The target is a Rieske domain-containing protein from Marinifilaceae, possibly just one domain of it: MKINKSNLQYFFLFLLFNTTFCSCSKDTNVDEIIPYSYVKGTIYLDFYSELNSVGNALYFDEIGASTGYNGHGFIVVRTSTSQFVVFDASCTHDPESEEHLEIDGTYAKCPVCESKFSLLTGGWPFNNSVAEYQLKEYRSSYSSGNNTLSVSN

The starting design is an 80-residue helical minibinder: QSFKSIMKSLNKKEAKEFYNEFMEEMKEEKKNLTKEYNKLLKKGKKSKKEKEYLKQIYDKQMKQYDKKEEEMREAYKAKQ

The predicted pose of the binder on its target:
């Protein structure tokens, strides 16, 4: 069947509808659960060969002078050759706990409620976790010239 | 974009503020680099070769900061 202008118009509307539909469900502002903490620092990636591979994650108890919310620290993930994600290591179900999230392969696990968060897909809870909210994320910028990651909010 | 070109786009008051902010940021970055290096030296038992490798990384990054500071000093001096 050939696509003409009329069918192409409906095809684009269908594509737009499907893409927006998937992104709108249960988008809750995690900032109401994990309040603002000032974060500014640099990770010197030459020190951390664990982060050389795409998909790898590493825990940091601090970045610069920042320790994250309640001192929980951070989880840093290399998501591509040139991109990273930086999460606060606070469980979104137990943000006031003294425990921080622990890395287990490609996900983080809360030692208190056992919630699991997908590190490669935005920090969303999965697998019937009691947590309902994604992990708090910090802004990051990779510099390939000196192999550094700037982290801020 | 070079430090010289940035300074050309600024008036003298803006250039002084940018210079001071940059130098304060470099001081903080060097402090954090040194803190991180010392923390890694203390983590676990390290061989002489492992300590030398960490020192090479530290010295390389410190040299890059020193170079950026010198380039900023030259750009600010030329702004006068």
């Amino acid at each position: 069947m050939k696509i003409n202008k009329s069918n192409l118009q409906y095809f684009f509307l269908f594509l737009l509808f499907n893409t927006t539909f998937c992104s709108c469900s249960k988008d809750t502002n995690v900032d109401e659960i994990i309040p603002y903490s000032y974060v500014k620092g640099t990770i010197y990636l030459d020190f951390y060969s664990e982060l050389n591979s795409v998909g790898n994650a590493l825990y940091f108890d601090e970045i610069g002078a920042s320790t994250g919310y309640n001192g929980h620290g951070f989880i840093v993930v290399r998501t591509s050759t040139s991109q990273f994600v930086v999460f606060d290591a606070s469980c979104t179900h137990d943000p006031e706990s003294e425990e921080h999230l622990e890395i287990d392969g490609t996900y983080a696990k809360c030692p208190v409620c056992e919630s699991k968060f997908s590190l490669l897909t935005g920090g969303w809870p999965f697998n019937n976790s009691v947590a309902e909210y994604q992990l708090k994320e910090y802004r990051s910028s990779y510099s390939s010239g000196n192999n550094t990651l700037s982290v801020s909010n | 974009q070079s430090f010289k070109s940035i300074m050309k786009s600024l008036n003298k008051k803006e250039a002084k503020e940018f210079y001071n902010e940059f130098m304060e940021e470099m001081k903080e970055e060097k402090k954090n680099l040194t803190k991180e290096y010392n923390k890694l030296l203390k983590k676990g038992k390290k061989s002489k070769k492992e300590k030398e490798y960490l020192k090479q990384i530290y010295d390389k990054q410190m040299k890059q900061y020193d170079k950026k500071e010198e380039e900023m000093r030259e750009a600010y001096k030329a702004k006068q």

The site centres on three target aromatics: Tyr44 on a strand, Phe47 in a helix and Tyr48 in a loop. The binder covers them with its second and third helices, gathering Leu33, Glu36, Tyr37, Leu40, Leu54 and Ile57 around target Phe47. Acidic target residues lie alongside, namely Asp46, Asp61 and Glu62, the last two paired with binder lysines.

All structures here are predictions, and every effect on binding is judged from how the modelled interface scores, not from measurement. Each mutant makes its swaps in the working design, meaning the best binder so far.

## Mutant 1

Lys39→Gln + Leu40→Tyr is predicted to diminish binding sharply. In the starting design, Lys39 forms salt bridges with target Asp61 and Glu62, while Leu40 rests against target Phe47 and Tyr48. Glutamine gives up the charge, and tyrosine may be too large for the leucine's place. The mutant cannot be placed reliably on the target, so both explanations are inferences.

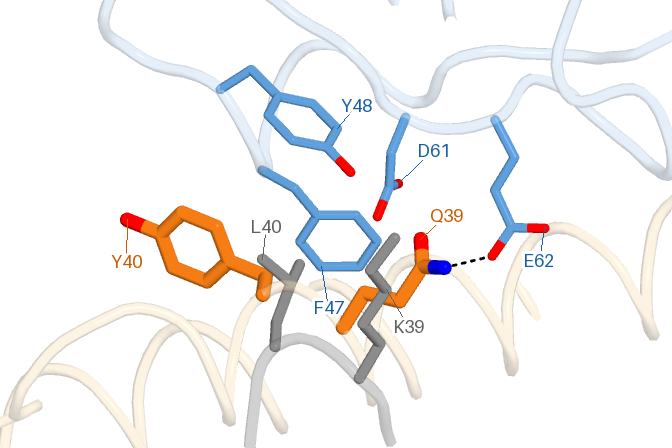
Lys39→Gln + Leu40→Tyr, with old side chains in gray, new ones in orange, and target Phe47, Tyr48, Asp61 and Glu62 in blue. Here and below, any dashes link polar atoms that lie close in one sampled model; the text counts only contacts that most of the models share.

## Mutant 2

Leu40→Asp + Tyr65→Leu is far inferior by the score, and yields no trustworthy binding mode. Aspartate would put a charge against target Phe47 and Tyr48, where shedding its water is probably costly. On helix 3, Leu65 cannot make the hydrogen bond that the tyrosine offers target Tyr44. Either swap could be responsible.

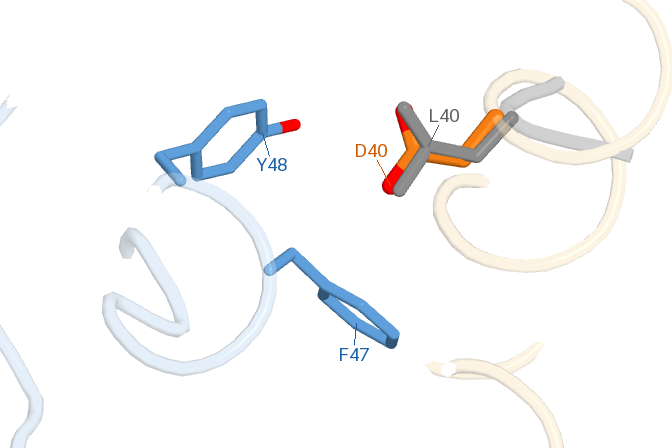
Leu40→Asp beside target Phe47 and Tyr48, with the mutant laid onto the earlier design's pose.

## Mutant 3

Glu36→Phe + Gln64→Arg + Tyr65→Phe is predicted to boost binding. Glu36 lies against target Phe47 and Tyr48 and hydrogen-bonds to the latter; Phe36 gives up that bond but reaches target Tyr44 too, setting a ring among the site's aromatics. Where Gln64 only grazes target Asn146, Arg64 packs against it and forms a salt bridge with target Asp46. Phe65, lacking the hydroxyl, leaves target Tyr44 for Asn146.

The binder shifts, and its Gln61 gains a hydrogen bond to the backbone of target Asn146. In exchange, Glu29 loses a hydrogen bond to target Tyr44, Leu33 leaves target Phe47, and Lys35 parts from target Glu62. The aromatic packing and new charge pair plausibly outweigh these losses, though no single swap can take the credit. All three are carried forward in the new working design.

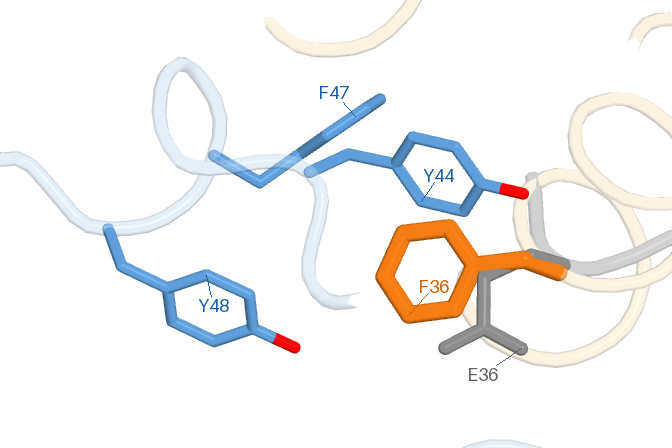
Glu36→Phe among target Tyr44, Phe47 and Tyr48, with the old binder laid onto the new pose.

## Mutant 4

Leu54→Tyr + Lys60→Tyr is predicted to be strongly deleterious. Leu54 belongs to the nonpolar cluster around target Phe47, and Lys60 sits just within reach of target Asp46. With no dependable model of the complex, we can only suspect that one tyrosine crowds the cluster or that the other removes a useful positive charge.

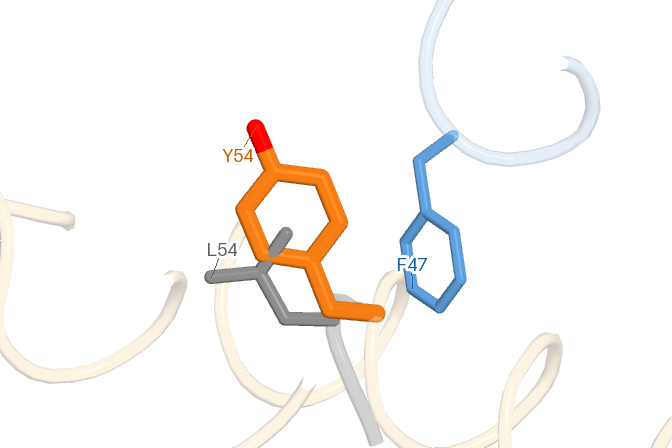
Leu54→Tyr next to target Phe47.

## Mutant 5

With Leu33→Ile + Lys60→Glu, predicted binding is greatly diminished and the binder's position becomes uncertain. Leu33 holds target Tyr44 through both packing and a backbone hydrogen bond, a fit that a β-branched side chain might disturb. Glu60 would also bring a like charge close to target Asp46.

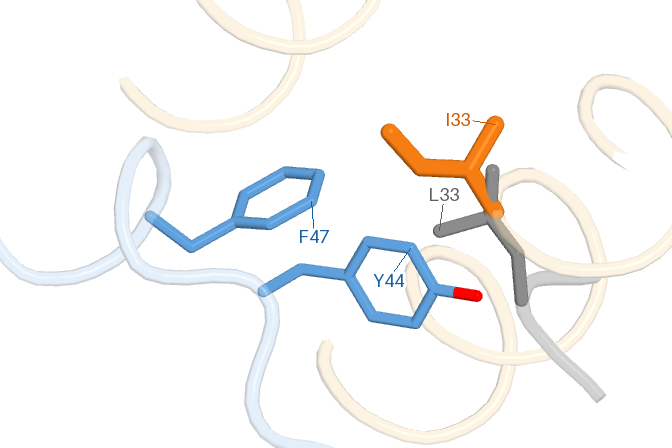
Leu33→Ile with target Tyr44 and Phe47.

## Mutant 6

Glu21→Met + Arg64→Phe is inferior by the score. Met21 loses the glutamate's faint contact with target Gln9 and Phe12. Phe64 lies against target Gly145 and Asn146 but cannot keep the salt bridge to target Asp46. Binder Lys60 takes over that bridge, while Gln61 gains a hydrogen bond to target Asn146 and Phe65 loses its packing there. This rearrangement may compensate only partly for the arginine.

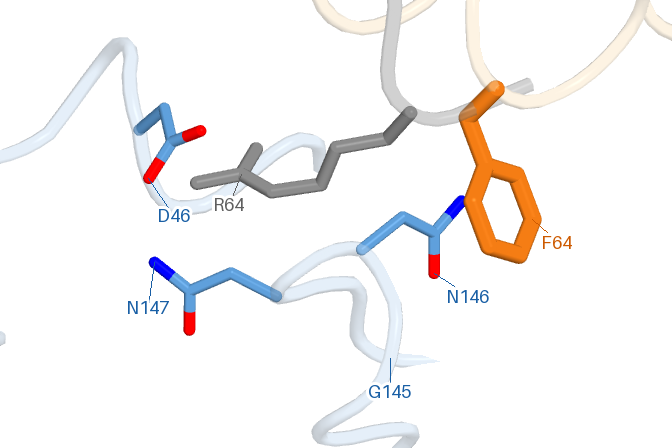
Arg64→Phe with target Asp46, Gly145, Asn146 and Asn147.

## Mutant 7

Glu25→Asp + Phe36→His + Gln61→Arg is predicted to be highly deleterious, leaving no reliable complex to inspect. Each swap alters an existing contact: Glu25 with target Phe12, Phe36 with the three target aromatics, and Gln61 with target Tyr44 and the Asn146 backbone. Histidine is smaller and more polar than phenylalanine, and arginine may be too long for the glutamine's space.

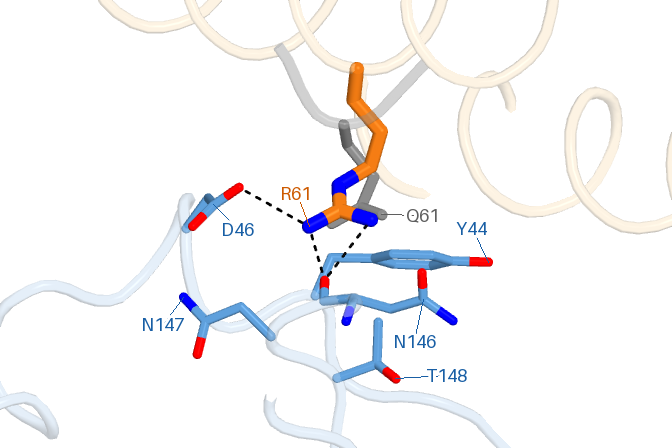
Gln61→Arg amid target Tyr44, Asp46, Asn146, Asn147 and Thr148.

## Mutant 8

Glu14→Gln + Leu54→Ala + Tyr58→Phe scores as far inferior to the working design. Ala54 scarcely reaches target Phe47, which the leucine packs against, and binder Tyr37 loses its hold on the same ring. Position 58 remains marginal, and Gln14 drops a slight contact with target Leu8. Binder Lys68 does gain packing on target Asn146, but the thinner cover over target Phe47 probably matters more.

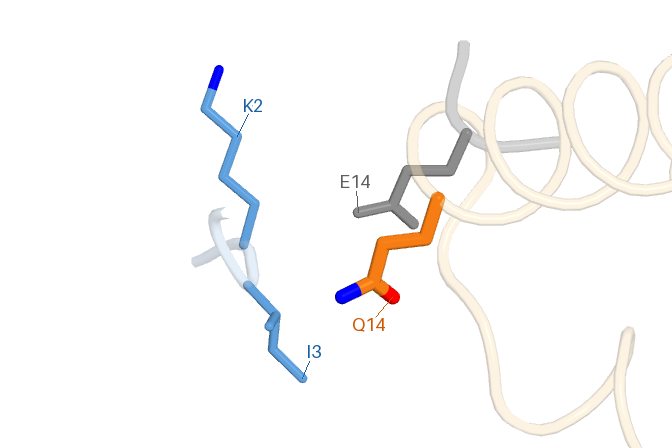
Glu14→Gln shown with target Lys2 and Ile3.

## Mutant 9

Ser9→Lys + Phe36→His + Gln61→Arg is predicted to diminish binding severely, with no convincing placement on the target. Ser9, on helix 1, only brushes target Ile3. The other two swaps recur from mutant 7 with the same result, which casts suspicion on that pair without separating them.

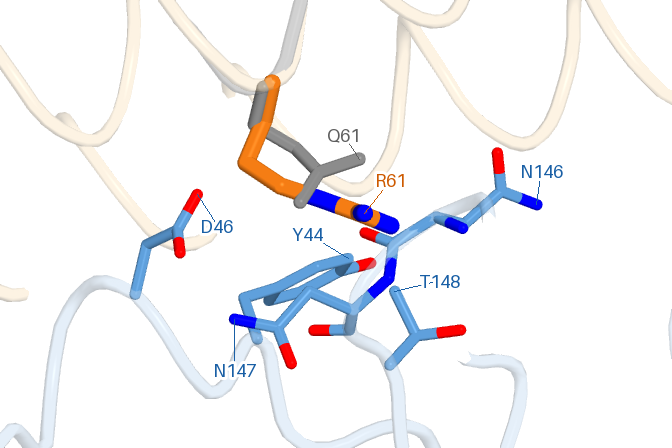
Gln61→Arg near target Tyr44, Asp46 and Asn146, with the mutant laid onto the earlier design's pose.

## Mutant 10

For Phe36→His + Arg64→Gln, the prediction is strongly deleterious, and the binding mode is unresolved. Gln61 is intact here, so a large drop does not require arginine at that position. Glutamine at 64 forfeits the salt bridge to target Asp46, while histidine probably suits the aromatic patch less well, so two features gained in mutant 3 are likely undermined together.

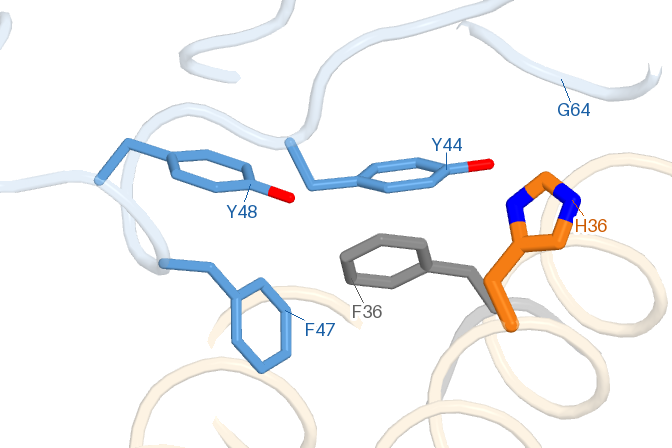
Phe36→His with target Tyr44, Phe47 and Tyr48, the mutant overlaid on the earlier design's pose.

## Mutant 11

Glu14→Asn + Lys43→Arg is markedly inferior by the score. Lys43, in a binder loop, pairs with target Asp61, and arginine adds a bridge to target Glu62. However, the binder moves, Tyr37 comes off target Phe47, and Phe65 comes off target Asn146. Asn14 also lacks the light touch on target Leu8. An extra salt bridge appears to be poor payment for the lost packing.

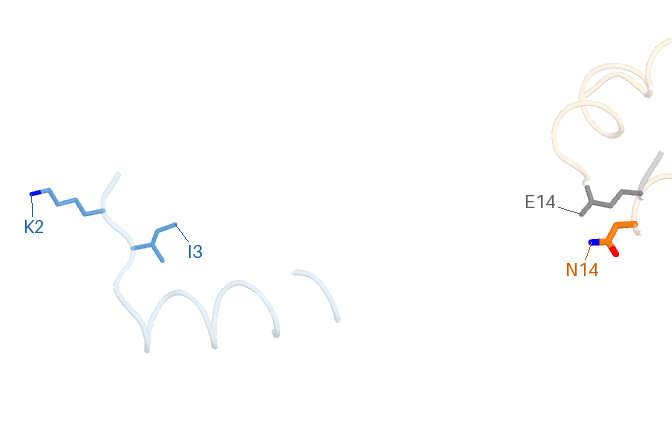
Glu14→Asn shown with target Lys2 and Ile3.

## Mutant 12

Glu14→Ile + Glu17→Val is predicted to be roughly neutral. Both glutamates merely skim target Leu8, and neither replacement keeps a consistent contact as the binder shifts. Those peripheral contacts therefore look dispensable. The working design stays as it is.

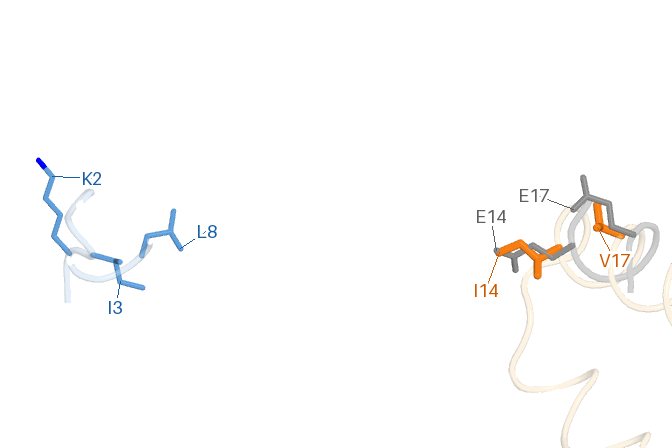
Glu14→Ile + Glu17→Val with target Lys2, Ile3 and Leu8.

## Mutant 13

Ser9→Ile + Asn32→Glu + Arg64→Lys greatly diminishes predicted binding, and no credible complex emerges. Ser9 and Asn32 have only glancing contacts, with target Ile3 and Tyr44 respectively. Lysine retains the charge at 64 but lacks the flat guanidinium group that may help arginine engage target Asp46 and Asn146 together. An added acid at 32 could also be unwelcome at this acidic site.

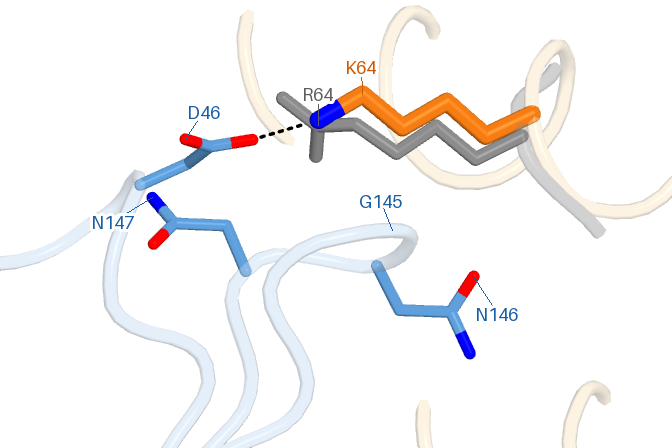
Arg64→Lys with target Asp46, Gly145, Asn146 and Asn147.

## Mutant 14

Glu14→Val + Asn32→Asp is predicted to be deleterious. Val14 makes no lasting contact, much like Ile14 in the neutral mutant 12, and Asp32 grazes target Tyr44 just as asparagine does. The contacts do not explain the drop, although this mutant shares a negative charge at 32 with the previous one.

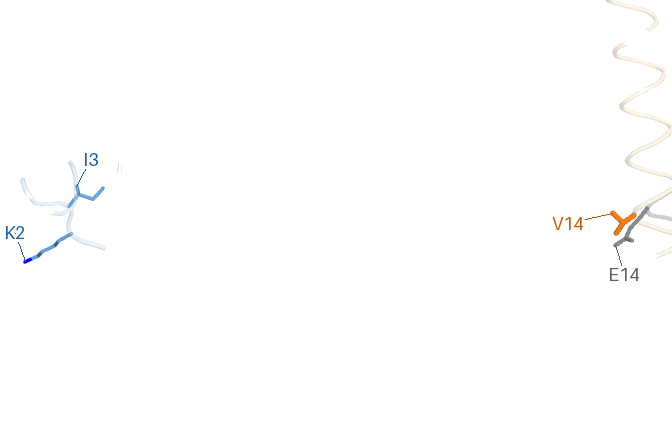
Glu14→Val shown with target Lys2 and Ile3.

## Mutant 15

Leu33→Trp + Phe36→Asp + Ile57→Phe is far inferior by the score and cannot be positioned with any certainty. Aspartate replaces the ring that meets target Tyr44, Phe47 and Tyr48 with a small charged group. The other swaps add bulk where Leu33 already meets target Tyr44 and Ile57 meets target Asp46 and Phe47. Lost packing and crowding are both plausible causes.

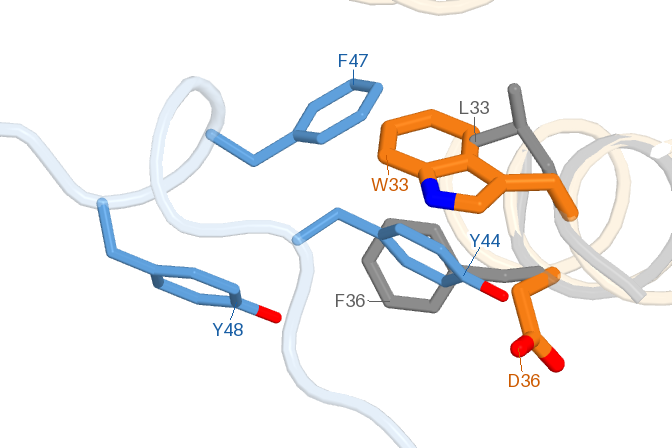
Leu33→Trp + Phe36→Asp against target Tyr44, Phe47 and Tyr48, with the mutant laid onto the earlier design's pose.

## Mutant 16

Glu21→Gln + Gln61→Arg + Phe65→Tyr is predicted to diminish binding steeply, again without a dependable binding mode. Glu21 is peripheral. Tyrosine at 65 is accommodated in the starting design, though its hydroxyl may fit less well now that the ring faces target Asn146. Arg61 is a likely contributor, since it could disrupt the glutamine's link between target Tyr44 and Asn146, but it is never tested alone.

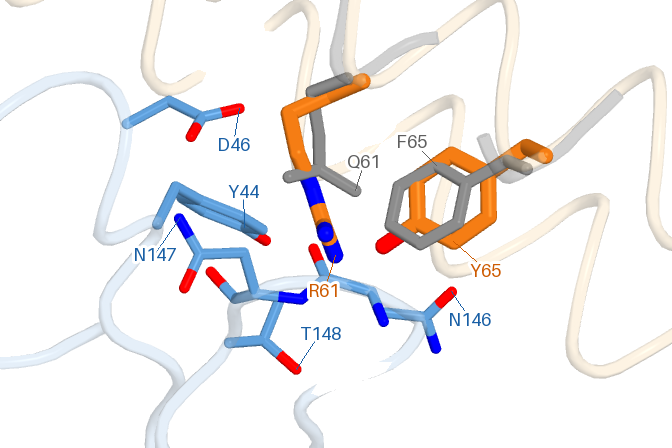
Gln61→Arg + Phe65→Tyr near target Tyr44, Asn146 and Thr148, the mutant overlaid on the earlier design's pose.

## Mutant 17

Lys13→Ile + Phe18→Tyr is predicted to be beneficial. Position 13 has no consistent target contact before or after. Phe18 packs against Leu8, Phe11, Phe12 and Leu15 in the target's hydrophobic N-terminal stretch, whereas Tyr18 keeps no stable contact at all. The binder shifts, bringing Arg64 against target Asn147 and Lys68 against target Gly145.

Releasing the N-terminal stretch may let helix 3 settle better at the main site, but that is an indirect inference, and the two swaps are not separated. Both enter the working design.

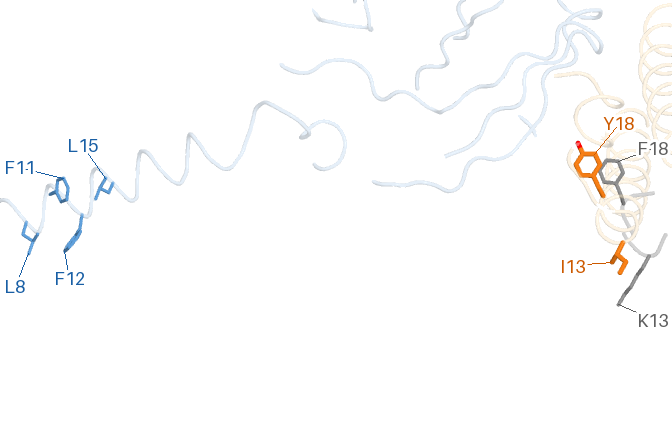
Lys13→Ile + Phe18→Tyr with target Leu8, Phe11, Phe12 and Leu15.

## The resulting design

The best design overall is mutant 17: QSFKSIMKSLNKIEAKEYYNEFMEEMKEEKKNLTKFYNKLLKKGKKSKKEKEYLKQIYDKQMKRFDKKEEEMREAYKAKQ

It carries Lys13→Ile + Phe18→Tyr + Glu36→Phe + Gln64→Arg + Tyr65→Phe. It is far superior to the start by the score, and its interface is predicted with confidence.

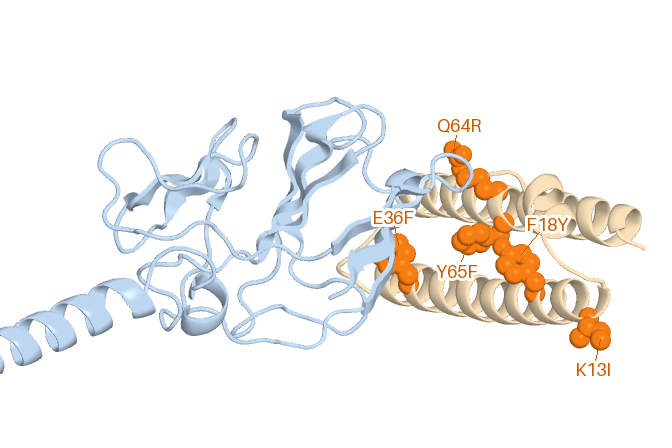
The whole final complex, with the target pale blue, the binder pale orange, and side chains that differ from the start as orange spheres.

## What this target wants

The predictions favor a close-fitting nonpolar cover for the target's aromatics. Binder Phe36 spans target Tyr44, Phe47 and Tyr48, Leu33 rests on target Tyr44, and the medium-sized aliphatics Leu40, Leu54 and Ile57 surround target Phe47.

They also favor a third helix that engages the target from Gly145 to Thr148. Glutamine at 61 bonds to the backbone of target Asn146, arginine at 64 packs on target Asn146 and Asn147 while pairing with Asp46, and phenylalanine at 65 meets target Asn146 and Thr148. Positive side chains suit the acidic border, with Lys39 bridging to target Glu62 and Lys60 lying against target Asp46.

Because the swaps always come in groups, the cautions are provisional. The predictions disfavor histidine or aspartate at binder position 36, arginine at 61, replacement of Arg64, and acids at 32, 40 or 60. They likewise disfavor enlarging the aliphatic cluster with aromatics or trimming Leu54 to alanine. Contacts with the target's N-terminal stretch appear expendable, and an extra salt bridge at the edge does not seem worth any loss of central packing.